Q: What surface of the target does this binder cover?

A: It covers a face of Immunodominant antigen B from Macrococcus built from strands and adjoining loops, where aromatic and aliphatic side chains lie among charged ones. Every structure here is predicted, and every binding outcome is inferred from those models rather than measured.

Q: The target sequence is: MNKKFKTAAAFAIASSLLIGTGAGVTSADAATKPTSKVVTPYYNYKGYVKNNTKFLLDKDFVRALKYDNIKMNGYKLNLKGVNGYGTKDFLKYDTYYKKDKKNRITMIRPLVGNEKKVTLKQFLKAHKGNQLVKKGKGEKPNMYELYYKTNGAEYFASFEKGYLIYFEYSVQAK

The starting minibinder, 73 residues long, is: MPRFKNNEDFIKYVLKNDLDEDEAEDLFKDNARSLSARSFFSDFKRVYAASGKPLDDERLLSLYRLFDRYIPR

A model of the two together, with the target as the first chain:
Amino acid sequence: MNKKFKTAAAFAIASSLLIGTGAGVTSADAATKPTSKVVTPYYNYKGYVKNNTKFLLDKDFVRALKYDNIKMNGYKLNLKGVNGYGTKDFLKYDTYYKKDKKNRITMIRPLVGNEKKVTLKQFLKAHKGNQLVKKGKGEKPNMYELYYKTNGAEYFASFEKGYLIYFEYSVQAK
Amino acid sequence: MPRFKNNEDFIKYVLKNDLDEDEAEDLFKDNARSLSARSFFSDFKRVYAASGKPLDDERLLSLYRLFDRYIPR
């Protein structure tokens, strides 16, 4: 209703919050379909990430990310049998995707840019419960990199002067 | 062969001279030490906003593919 009229990004945030914030609580869906013992955390985002990059700090997003159960604009990483990132790509809103020859999604990169809304300290705090596997200086002075693993994939964040400039969620390179 | 100190100068040159992907790639390779693939999108947005031109999704994707090839993994 009211949520649909906001900007495309604002509308998507409202829809994701209703679904994402209810993800752990929607265990009732698992009860009505007895094939699942526990509903894993999930998070659905739709629309532009421009001016809305703080969702990367949302507890529901971070938890769903660990379980590889996020969707960005209807797309989710395909973890089965995937080798490499492939050569096909596309944009949906301001999110970049790569896919392989069989059209399986291998990379999701919301194009966050430097909006000075997400700091290195905030990101480290929000992602504390996920597996940080590497950190250090980036490509240039004043850049810093964080590498995380999820249950089946990996994600990466880069910061310039302490502010997020890059985020990528992708299948593990083999 | 032009040399660039940073992403912004490279992007300005590519846009001003309307270079295609292959031309831009050759120039990128010659300047790879001074350029950063991971900061590309942030720098591109800054340069493009200053130009006053509307952003073309096809043009953005073409240039972003170039930088994507050189992002360390």

What happens with the binder swaps R38Q and R73L?

A: Predicted affinity decreases. R38, in helix 3, forms a salt bridge with target E145, and the terminal R73 forms one with target E168. The mutant cannot be placed reliably, so blaming the lost charge pairs is only an inference.

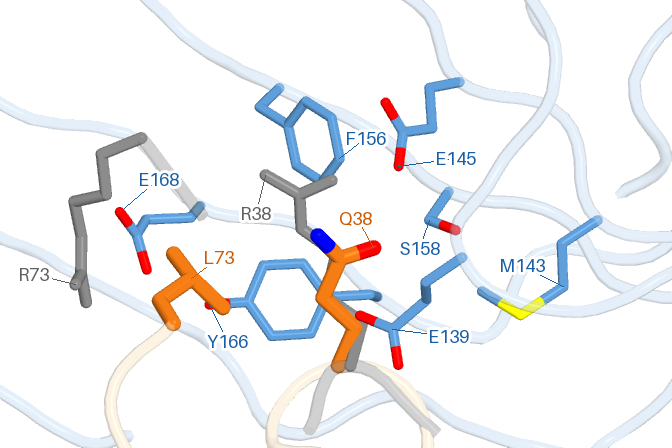
R38Q and R73L are shown with old side chains in gray, new ones in orange, and target residues, including E139, E145 and E168, in blue. In every panel, a dashed line is a polar contact in that particular model; the discussion ignores those that don't recur across predictions.

Q: What about Y64W and D68G, in helix 4 of the starting design?

A: Predicted affinity increases greatly, making this the best design so far. W64 keeps the tyrosine's packing against target Y96, R109 and L111, gives up its hydrogen bond to R109, and reaches Y166, plausibly because its ring system is larger. G68 trades the aspartate's salt bridges to target K98 and R109 for backbone hydrogen bonds to Y96 and K98. The binder also shifts, and neither swap can take sole credit. Both carry forward.

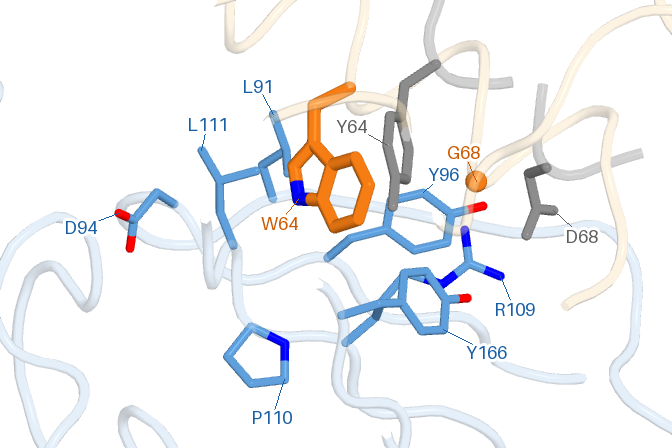
Y64W and D68G are shown with target Y96, R109, L111 and Y166.

Q: On that background, how do S36V and D57S fare?

A: The calculation strongly disfavors them. Loop residue S36 hydrogen-bonds to target E139, whereas valine, lacking a hydroxyl, only rests against it. In helix 4, D57 lies against target F5, while serine just grazes K50. Binder G68 also loses its bond to target K98, so lost hydrogen bonds may contribute.

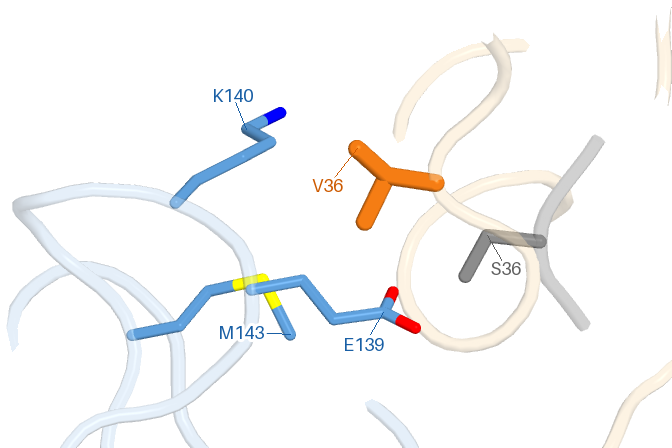
S36V is shown with target E139, K140 and M143.

Q: And W64Y together with R69H?

A: This mutant is expected to be a much weaker binder than the best design so far. Restoring tyrosine loses the contact with target Y166. Further along helix 4, histidine replaces the salt bridge from R69 to target D89 with a hydrogen bond. Either loss could matter.

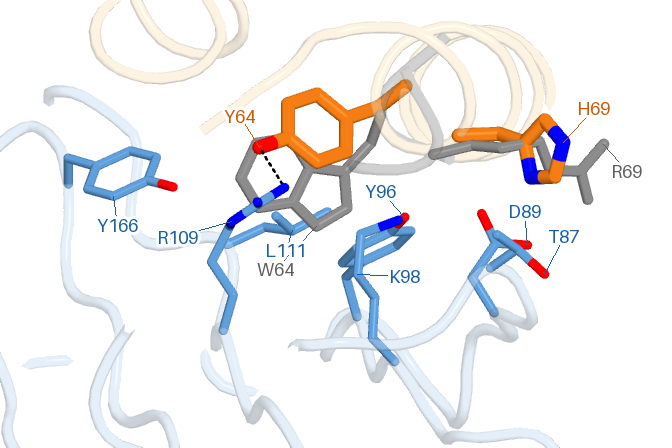
W64Y and R69H appear with target D89, Y96, R109 and Y166.

Q: What do S39G and G68E do?

A: Predicted affinity falls sharply. Position 39, in helix 3, only brushes the target with either residue. E68 gains a salt bridge to target K98, but loses glycine's backbone hydrogen bonds and brings a negative charge near target D89, and the binder shifts. Glycine may allow a close approach that acidic side chains hinder.

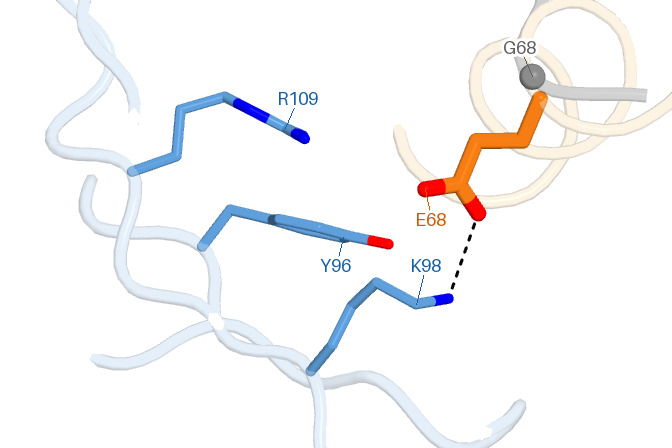
G68E is shown with target Y96, K98 and R109, with the old binder laid onto the new pose.

Q: How about S39I with W64F?

A: The pair is predicted to be very harmful. It adds bulk where S39 skims target K140, M143 and I165, and shrinks the ring that reaches target Y166. No dependable bound arrangement emerges, so there are no new contacts to explain the result.

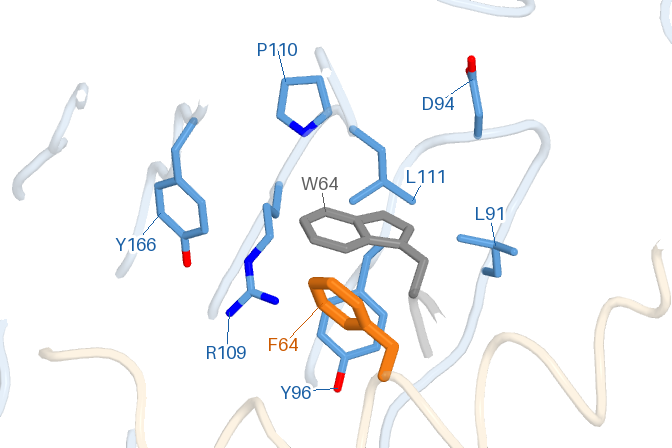
W64F appears with target Y96, R109, L111 and Y166.

Q: Suppose the swaps are R38Y and L55Y?

A: They are heavily disfavored by the calculation. Y38 lies against target E139, M143, F156 and Y166, but cannot form arginine's salt bridge with E145, suggesting that extra packing does not replace the charge. Binder loop position 55 hardly meets target K50 either way.

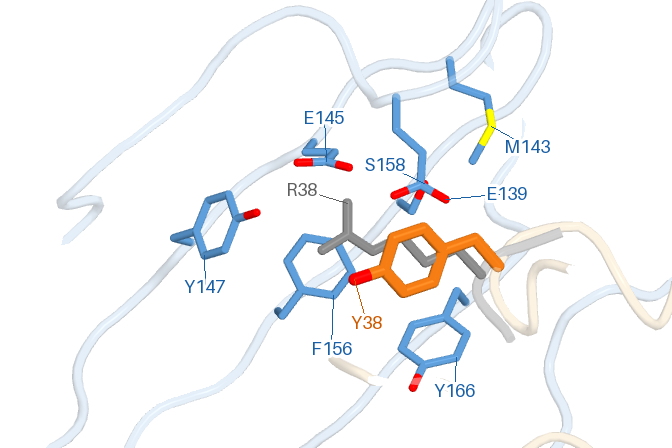
R38Y is shown among target E139, M143, E145, F156 and Y166.

Q: What comes of L60Y and W64F?

A: A much weaker binder is expected. Position 60, in helix 4, contacts target L111 with either side chain, but F64 falls short of target Y166. Binder F41 also loses its packing against target K50, L111 and V112, so the hydrophobic contact seems to loosen beyond the swapped sites.

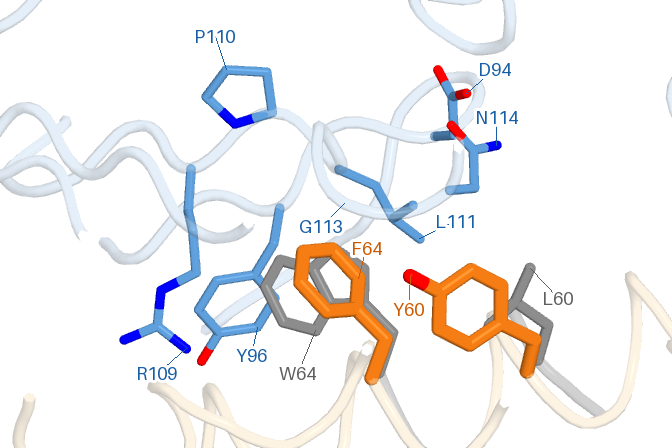
L60Y and W64F appear with target Y96, R109 and L111.

Q: And if W64F is paired with R38L?

A: Predicted affinity decreases steeply. Leucine sits against target F156 and Y166 but forfeits the salt bridge to E145. F64 picks up target L91 while losing Y166. Both losses echo earlier mutants, though their effects cannot be separated.

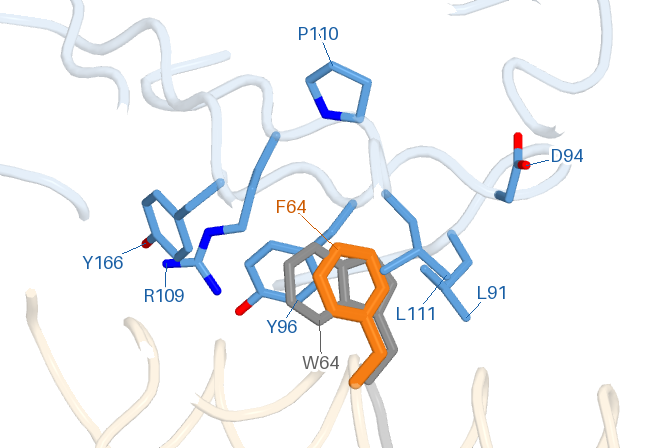
W64F is shown with target L91, Y96, R109, L111 and Y166.

Q: What about D43E and L61N?

A: The calculation strongly disfavors this mutant and gives it no trustworthy placement. D43, in helix 3, pairs with target K140, and L61, in helix 4, rests against target D94. A longer acid or a polar replacement for leucine might disturb that fit, but the cause is unresolved.

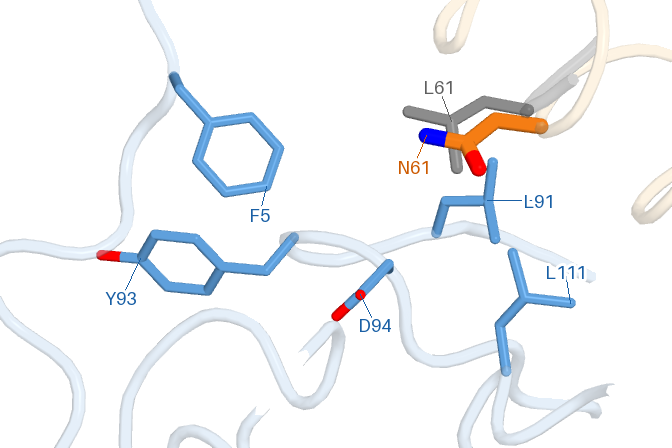
L61N appears with target L91, Y93, D94 and L111.

Q: How does S39G do alongside K45Y?

A: Together they are predicted to be very harmful. K45, in helix 3, hydrogen-bonds to the backbone of target N114, while tyrosine merely leans on that residue. Position 39 stays marginal. Binder A37 loses target Y166, and binder F41 loses target K50 and L111, which new contacts elsewhere apparently fail to offset.

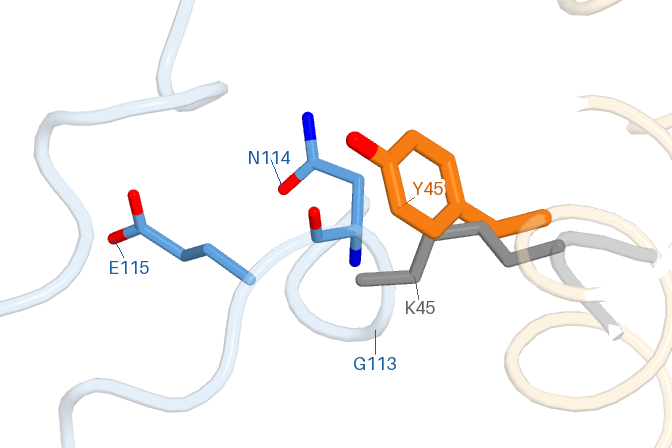
K45Y is shown beside target G113, N114 and E115.

Q: What is the effect of S42G and A50E, both in helix 3?

A: Predicted affinity increases, and both swaps join Y64W and D68G in the best design so far. G42 gives up serine's hydrogen bond to target E160 and only grazes E160 and I165, while position 50 has no consistent target contact before or after. Binder S39 gains a hydrogen bond to target E139, but the contacts do not clearly explain the gain.

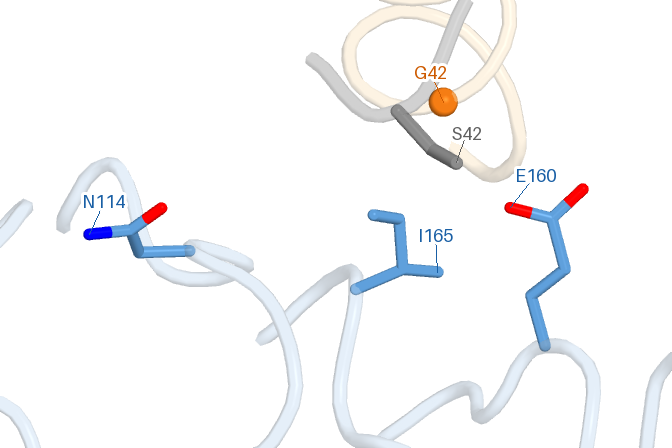
S42G appears with target N114, E160 and I165.

Q: From there, what do R38Y and K45Y do?

A: The mutant is expected to bind far more weakly. In this background R38 forms salt bridges with both target E139 and E145, and tyrosine keeps only the packing against F156 and Y166. Y45 contacts target L111, G113 and N114 but loses lysine's hydrogen bond to the G113 backbone. Rings seem poor substitutes for these polar links.

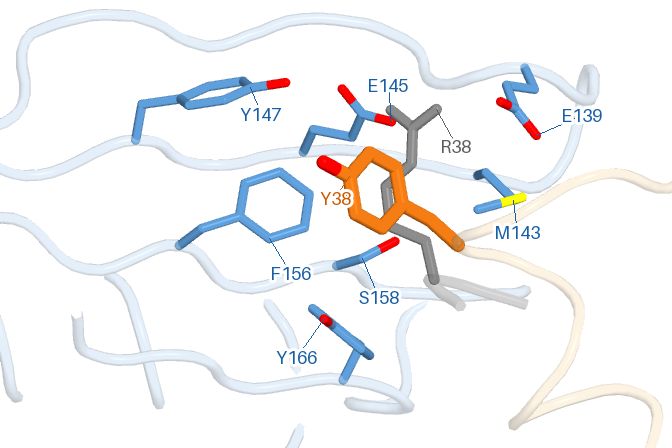
R38Y is shown with target E139, E145, F156 and Y166.

Q: And R38Y combined with W64F?

A: There is a large decrease in predicted affinity. The swaps remove the charge that pairs with target E139 and E145 and shrink the ring spanning target R109, L111 and Y166. The modelled placement is too uncertain to say what the new side chains touch.

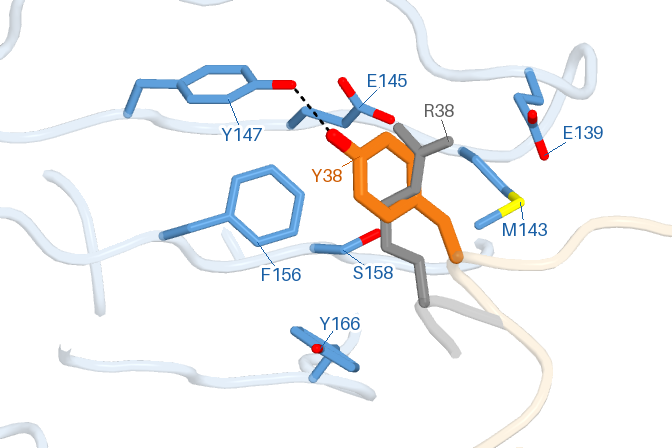
R38Y appears near target E139, E145, Y147 and F156.

Q: What happens with K45Y and I71L?

A: They are strongly disfavored by the calculation. Y45 lies against target G113 instead of hydrogen-bonding to its backbone, and binder loop position 71 scarcely reaches target R109 either way. The lost hydrogen bond is a plausible cause, though no mutant isolates it.

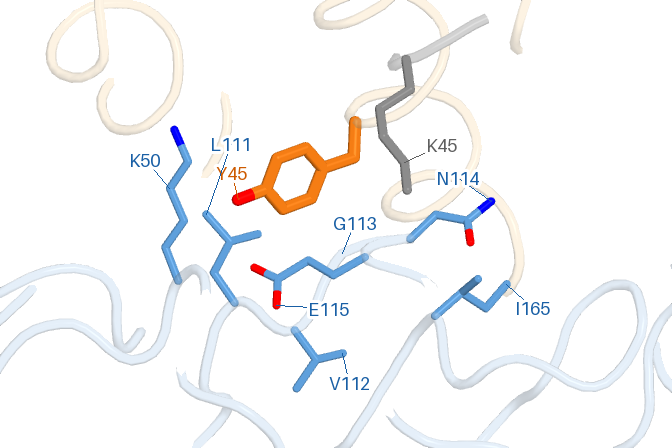
K45Y is shown with target L111, G113 and N114.

Q: Which design is best overall?

A: The one carrying S42G, A50E, Y64W and D68G. Its interface is confidently modelled, and it is expected to be a much stronger binder than the start.

Its sequence is: MPRFKNNEDFIKYVLKNDLDEDEAEDLFKDNARSLSARSFFGDFKRVYAESGKPLDDERLLSLWRLFGRYIPR

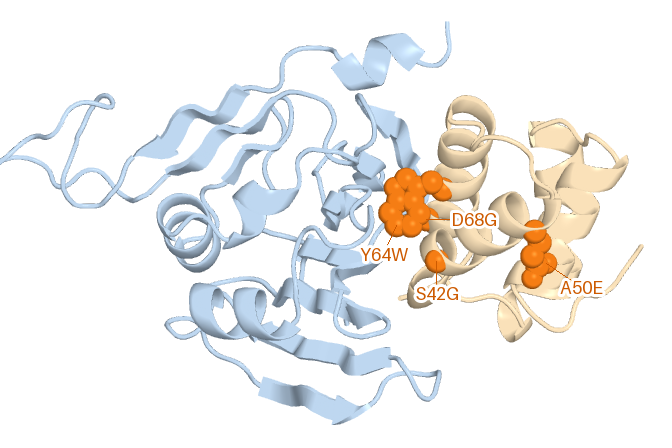
The whole final complex shows the target in pale blue and the binder in pale orange, with side chains that differ from the start as orange spheres.

Q: So what does this target want from a binder?

A: The predictions favor a hydrophobic center bordered by matched charges and hydrogen bonds. On helix 4, they favor tryptophan at 64 to span target R109, L111 and Y166, glycine at 68 with its backbone bonded to target Y96 and K98, and arginine at 69 opposite target D89. On helix 3, they favor arginine at 38 for target E139 and E145, and lysine at 45 for the target backbone near G113. Binder F41 and L60 cover target L111, while binder S36, D43 and R73 make polar links to target E139, K140 and E168, respectively. G42 and E50 are favored as a pair.

Because the swaps come in pairs, advice on any one position is an inference. Still, the predictions favor avoiding smaller rings at 64, uncharged residues at 38, tyrosine at 45 and acidic side chains at 68.